Side-chain swaps in an antibody Fv against an XRE family transcriptional regulator

The target, an XRE family transcriptional regulator: MANKSEITTYREEHDRMSLEEFGKLFTPPVDKSTVMRWERGNITPRRAIEIEAVTGIKRHALLPEFFGISEAAE

The starting Fv, with its heavy chain (HC) and light chain (LC) each numbered sequentially: VH: QVQLVQSGAEVKKPGASVKVSCKASGYTFIDSVIHWVRQAPGQGLEWMGRIFIIVDIPKYAPRLQDRVTMTRDTSTSTVYMELSSLRSEDTAVYYCARESQGSLAYWGQGTTVTVSS VL: DVVMTQSPLSLPVTLGQPASISCKSSQSLVKFSRWIRDNWFQQRPGQSPRRLIYEASKRDSGVPDRFSGSGSGTDFTLKISRVEAEDVGVYYCMQEIGPLSTFGQGTRLEIK

This is the structural model for those sequences.
């Protein structure tokens, strides 16, 4: 069973927002196939920061090993 | 030794704009998230918004969204907050603050903005 | 909008006695089962705010151990075990569960 990402949770909480609608939150818009990759955990650190800035989804949830090591841990 | 040093006090007339600066040092500026918080005389703290420096994406409190703009200049490690269409209710001390551990760990000294006719 | 409600708003305390401040949020501040997005700040007269507590219970560097935070979900408490004269000021809780942060109204602590 695929892990439920915080992006999936966000979309469900926002009127069951489609992958395409989620991608349109960004400038330039992100296509739905890229959002699908994000939901599977394929997210760069810069992109995780951008997702948080746009949506409020915490970057620590998207990339816990990267941001936990670099920001939450000493 | 993270430091946030803000620009000096401002006196403005109603209808004008004010632009307050916040110069950061002692950390990697591009990786930071900077918030702005204001406090009217005798009142509590009001969150105004924040900006993610690396991606240059701000988010504003809904009450202020139509009048506030937050920008940054990475070459000078400086964040700006501009508030337009000033009214007497905007008289306040304006603070910048930097996130650490997801919360406002470092605060500037504050900038007093007085709006009077 | 997440509303943060503090009580009491005014807190006169005898020197050396404990103090307790409550903060309630209109929705849960818990992320990922364990990441709690409640914070506490102290503002002494004439000074900038200073962070005391983050993640509900973690003391910031340089904060005396007489300050402690607790709580989860929607109910949070800041405690001062023995109030000292320098603790006079206004205390704020703050949430940052999402992209928009909000402060409580503040609790004014005074020595009576």
């Amino acid at each position: 069973m695929a892990n439920k990402s915080e992006i999936t949770t966000y979309r469900e909480e926002h009127d069951r927002m489609s992958l395409e609608e989620f991608g349109k939150l960004f400038t330039p818009p992100v296509d739905k196939s890229t959002v699908m990759r994000w939901e599977r955990g394929n997210i760069t650190p810069r992109r995780a920061i951008e997702i948080e800035a746009v949506t409020g989804i915490k970057r620590h949830a998207l990339l816990p090993e990267f941001f936990g090591i670099s920001e939450a841990a000493e | 030794q993270v430091q946030l040093v803000q620009s000096g006090a401002e006196v403005k007339k109603p209808g004008a704009s004010v632009k307050v600066s916040c110069k950061a040092s002692g950390y990697t500026f591009i990786d930071s998230v900077i918030h702005w918080v204001r406090q009217a005389p005798g009142q509590g703290l009001e969150w105004m918004g924040r900006i993610f420096i690396i991606v240059d994406i701000p988010k504003y409190a809904p009450r202020l969204q139509d009048r506030v703009t937050m920008t940054r200049d990475t070459s000078t490690s400086t964040v700006y907050m501009e508030l337009s269409s000033l009214r007497s209710e905007d008289t306040a001390v304006y603070y910048c603050a930097r996130e650490s551990q997801g919360s406002l760990a470092y605060w500037g000294q504050g900038t007093t903005v007085t709006v009077s006719s | 909008d997440v509303v943060m409600t503090q009580s009491p708003l005014s807190l006169p305390v005898t020197l050396g006695q404990p103090a307790s401040i409550s903060c309630k949020s209109s929705q849960s501040l818990v992320k990922f089962s364990r990441w709690i997005r409640d914070n506490w700040f102290q503002q002494r007269p004439g000074q900038s705010p200073r962070r005391l507590i983050y993640e509900a219970s973690k003391r910031d560097s340089g904060v005396p151990d007489r300050f402690s935070g607790s709580g989860s979900g929607t109910d949070f408490t800041l405690k001062i075990s023995r109030v000292e004269a320098e603790d006079v000021g206004v205390y704020y809780c703050m949430q940052e569960i999402g992209p928009l942060s909000t402060f409580g109204q503040g609790t004014r602590l005074e020595i009576k």

None of these binders was made or tested, and every structure and binding effect is a prediction.

1. A variant with I to V at HC position 57 and G to Q at LC position 98 was built from the starting design, the first baseline. It was predicted to be much the weaker binder. HC I57 had rested on target A53, while LC G98 had only grazed target G56 and K58. The variant could not be placed reliably on the target. Valine may have been too short or glutamine too bulky, but the effects could not be separated.

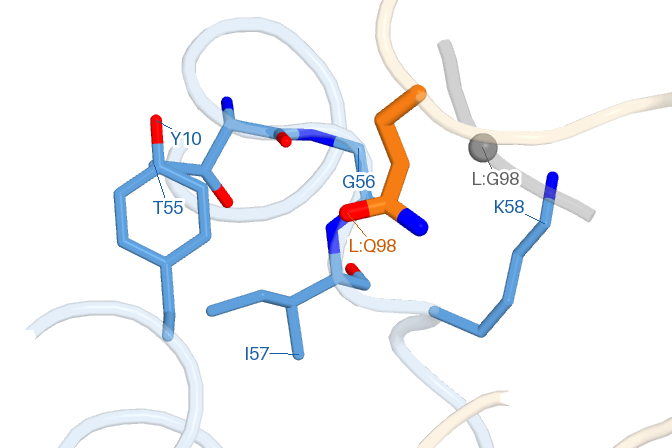
G to Q at LC position 98, with the old residue in gray, the new one in orange, and target Y10, T55, G56, I57 and K58 in blue. In every panel, a dashed line is a polar contact in that particular model; the text counts only contacts that most of the models share.

2. The binder bearing I to N at HC position 57 fell far short of the baseline in predicted binding. No dependable pose emerged. Asparagine is close to isoleucine in size but polar, so it was probably a poor partner for the methyl group of target A53.

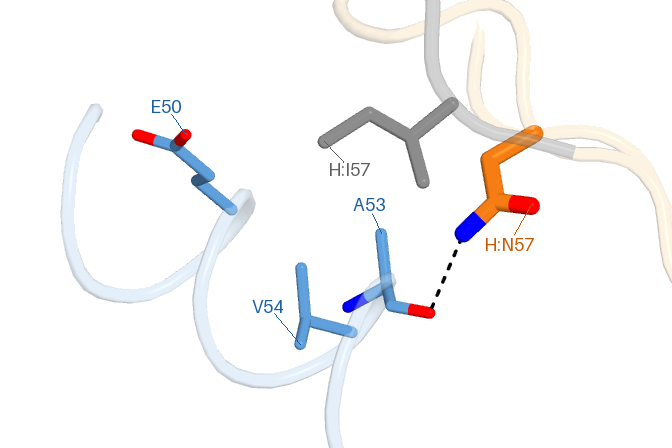
I to N at HC position 57, near target E50, A53 and V54.

3. With I to W at HC position 57 and F to Y at LC position 32, computed binding worsened sharply. The isoleucine had touched target A53, and the phenylalanine had lain against target E6, K58 and A61. Both swaps added bulk at existing contacts, but the new pose was too uncertain to show whether either caused crowding.

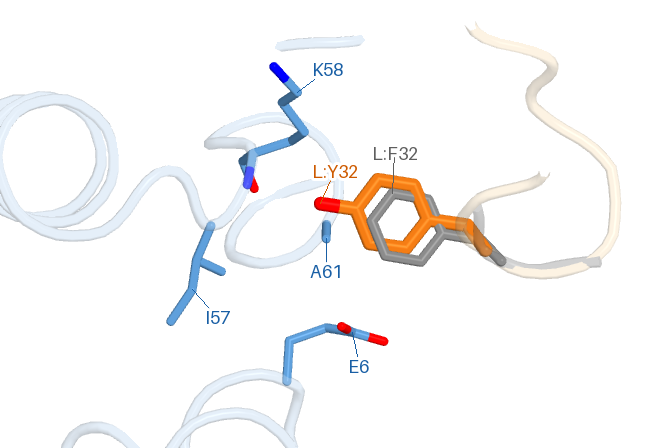
F to Y at LC position 32, laid onto the earlier pose, with target E6, I57, K58 and A61.

4. Predicted binding under F to D at HC position 52 was severely impaired. The ring had covered I49, E52 and A53 on a target helix, and the variant had no reliable placement. Aspartate likely gave up that nonpolar cover while bringing a negative charge near target E52.

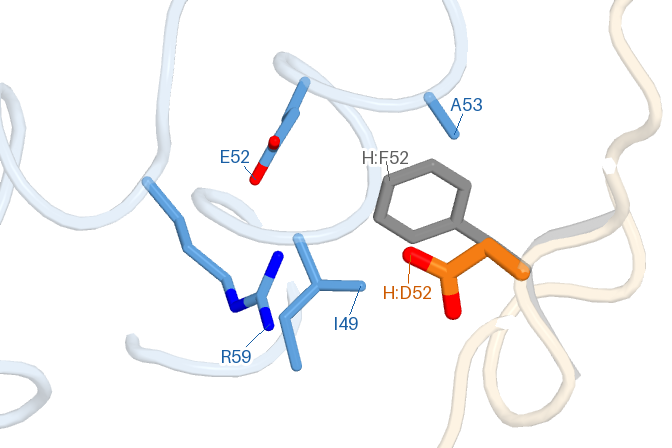
F to D at HC position 52, laid onto the earlier pose, with target I49, E52, A53 and R59.

5. For this binder, V to K at HC position 55 was predicted to hinder binding greatly. Valine had sat against target I49 and E50. Lysine could in principle pair with that glutamate, but no convincing complex resulted, suggesting that a long, charged chain could not stand in for a compact one.

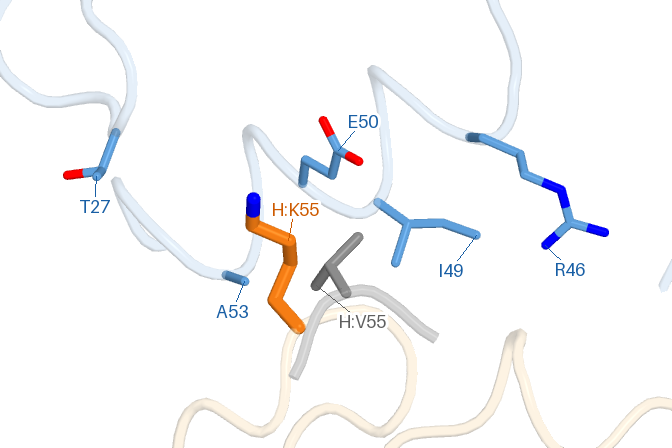
V to K at HC position 55, near target T27, R46, I49, E50 and A53.

6. The variant with W to Y at LC position 35 was modelled as neither stronger nor weaker than the baseline, and was not kept. Tryptophan had leaned on target K58 and H60, whereas tyrosine found no lasting partner. The Fv shifted, losing contacts that included the hydrogen bond from HC R50 to the target A53 backbone. New ones, including a salt bridge from HC E99 to target R59, may have compensated.

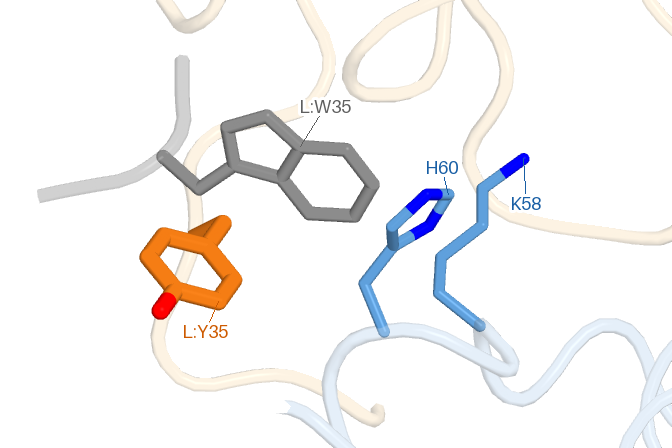
W to Y at LC position 35, beside target K58 and H60.

7. The binder bearing V to L at HC position 55 underperformed the baseline in the predictions. Its pose was uncertain, so nothing could be seen to replace valine's contacts with target I49 and E50. Leucine is also hydrophobic, but it is longer and branches farther from the backbone, which suggested that shape mattered here.

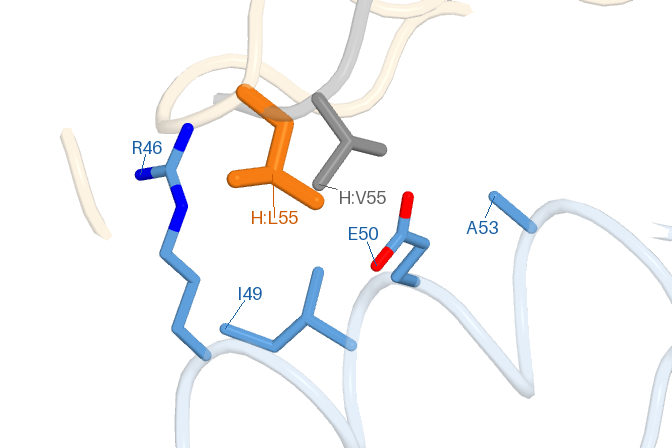
V to L at HC position 55, near target R46, I49, E50 and A53.

8. With R to Y at LC position 37, predicted binding improved, and this variant became the baseline. Arginine had made no stable contact with the target. Tyrosine settled against target K58 and H60 and hydrogen-bonded to the histidine. A neutral ring plausibly suited this lysine-bearing patch better than another positive charge. The gain came even though target K58 lost its packing with LC W35 and its salt bridge with LC E96.

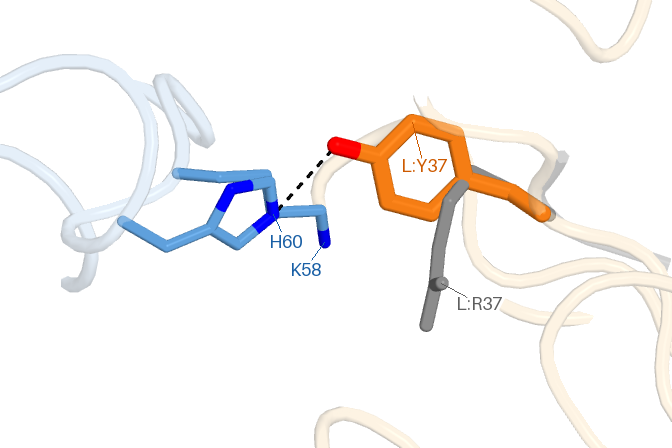
R to Y at LC position 37, beside target K58 and H60.

9. Computed binding under F to S at HC position 52 and F to M at LC position 32 was impaired. Serine only brushed target I49 and A53, where the ring had packed. Methionine lay against target K4, E6 and T9, giving up phenylalanine's contacts with target I57, K58 and A61. The pose moved, and LC Y37 lost its hydrogen bond to target H60. Either swap could have contributed.

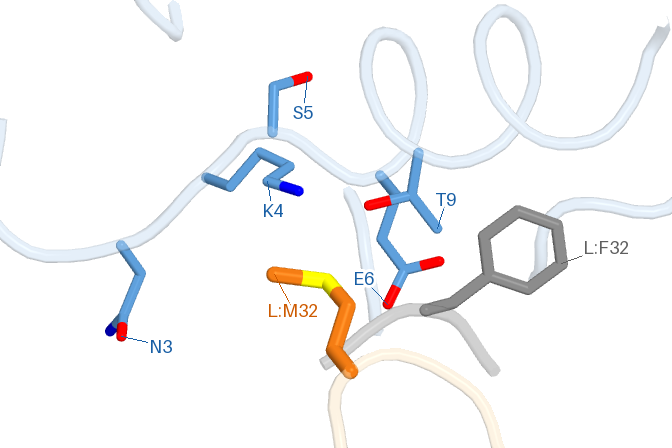
F to M at LC position 32, with the old binder laid onto the new pose, near target K4, E6 and T9.

10. For this binder, W to R at LC position 35 was predicted to help binding, and the swap was carried forward. In the baseline, tryptophan had touched target H60 and I69 and hydrogen-bonded to H60. Arginine kept only the packing against H60, while elsewhere HC I57 gained contact with target E50. These changes did not clearly explain the improvement.

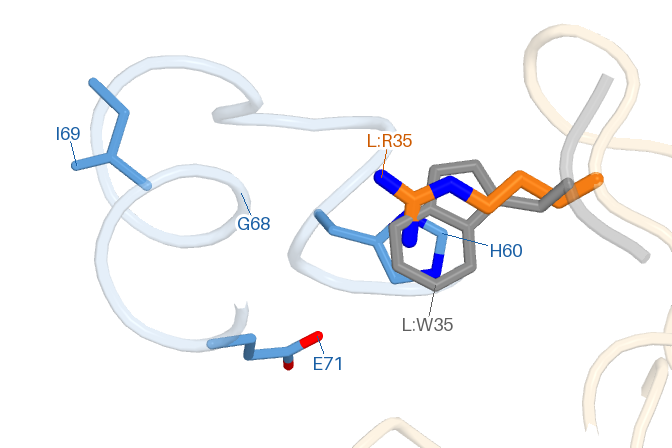
W to R at LC position 35, near target H60, G68, I69 and E71.

11. A variant with F to L at LC position 32 was built from the new baseline, and it was computed to be the weaker binder. Phenylalanine had nestled among target E6, I57, K58 and A61. Leucine met target K4 and T9 instead, and HC I57 lost touch with target V54. Like methionine, it failed to occupy the original site, which seemed to favor a flat phenyl ring.

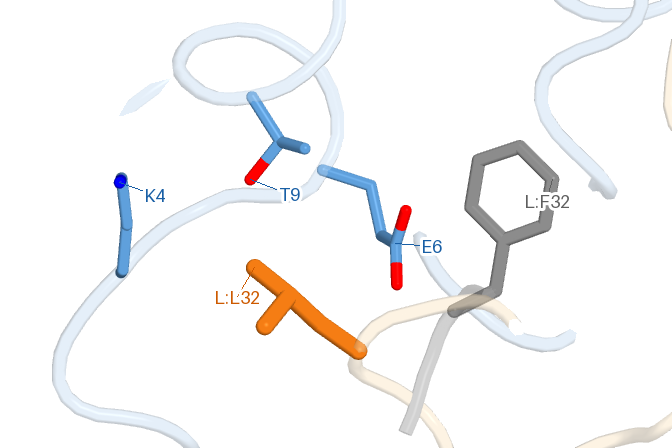
F to L at LC position 32, with the old binder laid onto the new pose, near target K4, E6 and T9.

12. The binder bearing F to I at HC position 52 was predicted to perform far below the baseline. Isoleucine still reached target E52 and A53 but missed I49. HC I57 also came away from target E50 and V54, although HC K59 gained packing against V54. Hydrophobicity alone was apparently not enough, and the ring's breadth probably helped seat this loop on the helix.

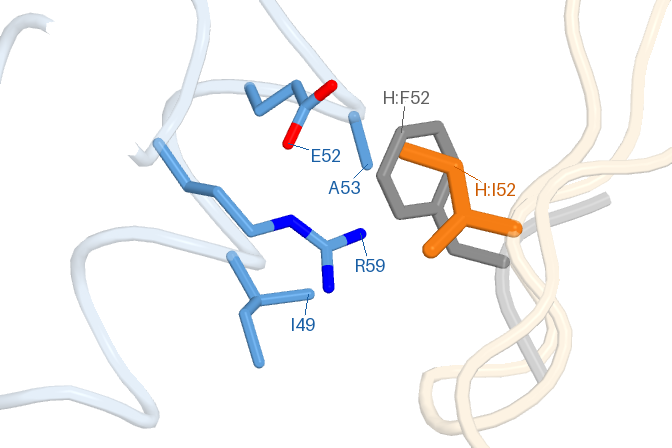
F to I at HC position 52, near target I49, E52, A53 and R59.

13. With G to Y at HC position 102, modelled binding improved, and the swap joined the baseline. The glycine, in CDR-H3, had had no persistent target contact. Tyrosine reached target E52, K58 and H60 and hydrogen-bonded to E52, while the LC I97 backbone gained a hydrogen bond to target K58. The ring appeared to fill unused space between the patches held by the two chains.

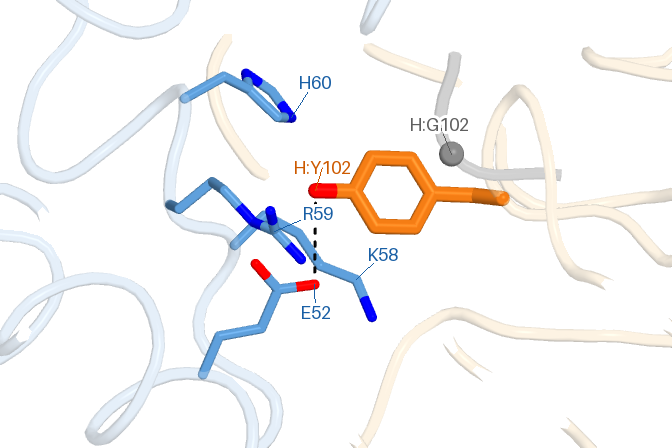
G to Y at HC position 102, near target E52, K58, R59 and H60.

14. Predicted binding under V to T at HC position 55 and E to Y at LC position 55 was preserved, and the baseline stayed unchanged. Valine had touched target R46, I49 and E50, of which threonine kept only E50, and HC I54 lost contact with target I49. LC position 55 had no steady partner before or after. Threonine's valine-like shape may explain why it was tolerated, though it was not tried alone.

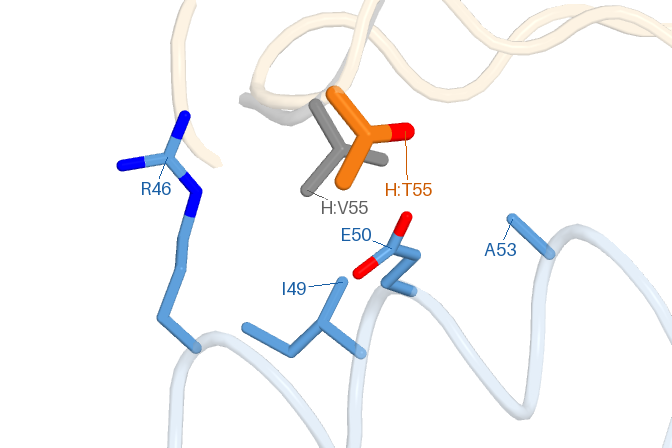
V to T at HC position 55, near target R46, I49, E50 and A53.

15. Together, V to R at HC position 55 and Y to N at LC position 37 were predicted to hinder binding severely. Arginine formed a salt bridge with target E50 and a hydrogen bond to the target T27 backbone, but lacked valine's contacts with target R46 and I49. Asparagine lost tyrosine's hold on target K58 and H60. In the shifted pose, HC R50 left target A53 and approached the like charge of target K58. Neither swap could be blamed alone, but the new salt bridge evidently did not offset the losses.

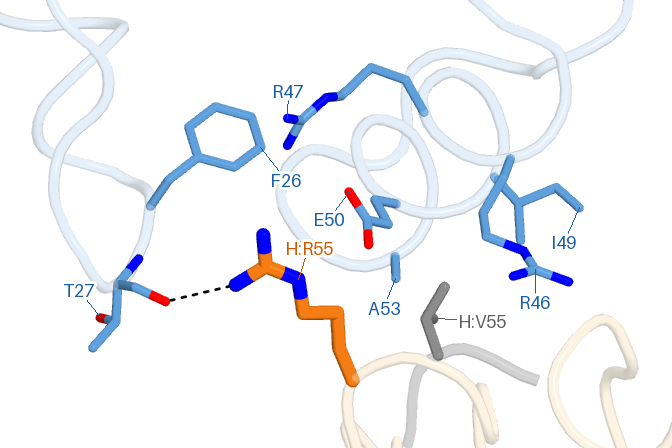
V to R at HC position 55, near target T27, R46, I49, E50 and A53.

16. The variant with R to N at HC position 98 and E to N at LC position 96 was predicted to be the stronger binder, and it became the baseline. The HC swap removed a salt bridge to target E74, while LC N96 retained its backbone hydrogen bond to target K58. The LC F32 backbone gained a hydrogen bond to target H60, but HC Y102 let go of target E52, and LC I97 lost its bond to target K58. The contacts gave no clear reason for the gain, and neither swap could be credited alone.

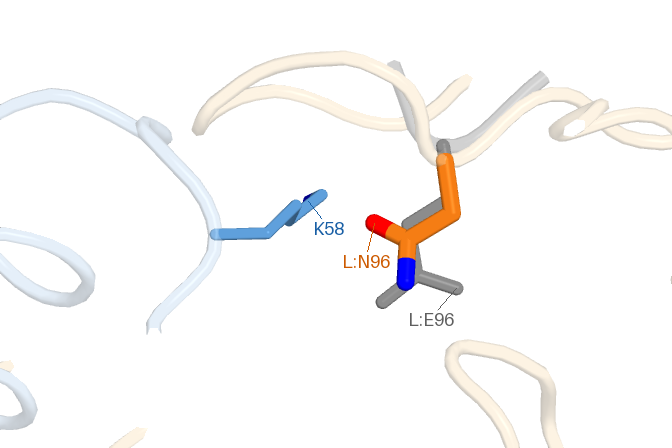
E to N at LC position 96, beside target K58.

17. The binder bearing P to T at LC position 99 performed like the baseline in predicted binding, and was not adopted. Proline had lain against target T55 and G56, whereas threonine touched only T55. The LC G98 backbone gained a hydrogen bond to target K58, perhaps balancing HC contacts lost at target I49, E50 and V54.

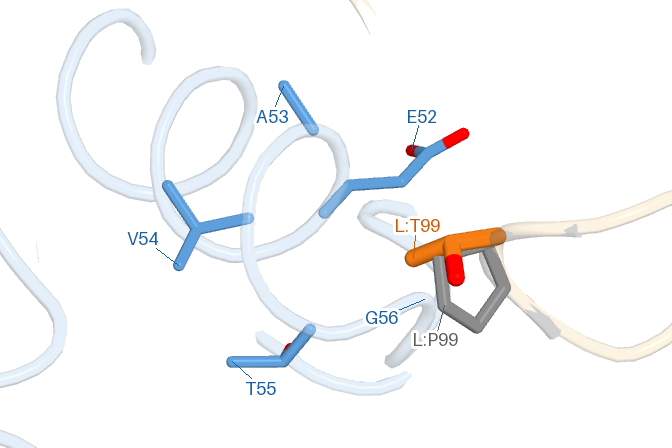
P to T at LC position 99, near target V54, T55 and G56.

The best design was variant 16, predicted to bind far better than the start. It carried R to N at HC position 98, G to Y at HC position 102, W to R at LC position 35, R to Y at LC position 37 and E to N at LC position 96.

Its sequence: VH: QVQLVQSGAEVKKPGASVKVSCKASGYTFIDSVIHWVRQAPGQGLEWMGRIFIIVDIPKYAPRLQDRVTMTRDTSTSTVYMELSSLRSEDTAVYYCANESQYSLAYWGQGTTVTVSS VL: DVVMTQSPLSLPVTLGQPASISCKSSQSLVKFSRRIYDNWFQQRPGQSPRRLIYEASKRDSGVPDRFSGSGSGTDFTLKISRVEAEDVGVYYCMQNIGPLSTFGQGTRLEIK

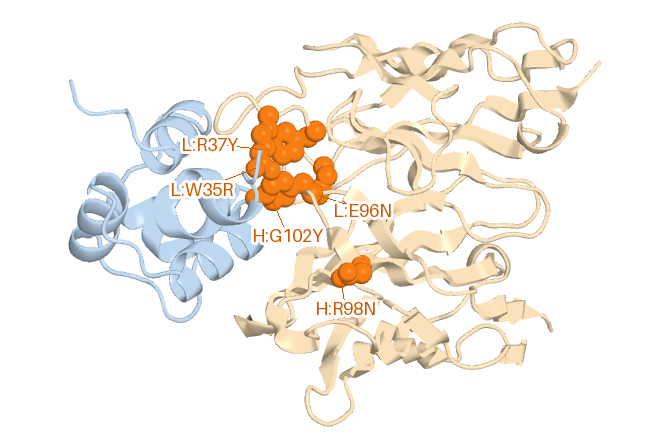
The whole final complex, with the target in pale blue, the binder in pale orange, and side chains that differ from the start as orange spheres.

Against the target helix around I49 to V54, the predictions favored closely fitting, mostly nonpolar CDR-H2 side chains: phenylalanine at HC position 52, a small beta-branched residue at HC position 55 and isoleucine at HC position 57. HC I54 added packing, while HC R50 and K59 hydrogen-bonded to the target backbone.

Around target K58 and H60, they favored aromatic rings at LC F32, LC Y37 and HC Y102, with both tyrosines occupying positions that had previously made no steady contact. LC position 35 was more permissive, with arginine preferred over tryptophan, and LC position 99 accepted proline or threonine. Asparagines at HC position 98 and LC position 96 were favored as a pair. The predictions argued against replacing either interface phenylalanine with a nonaromatic residue, lengthening the side chain at HC position 55, or putting a polar amide at HC position 57.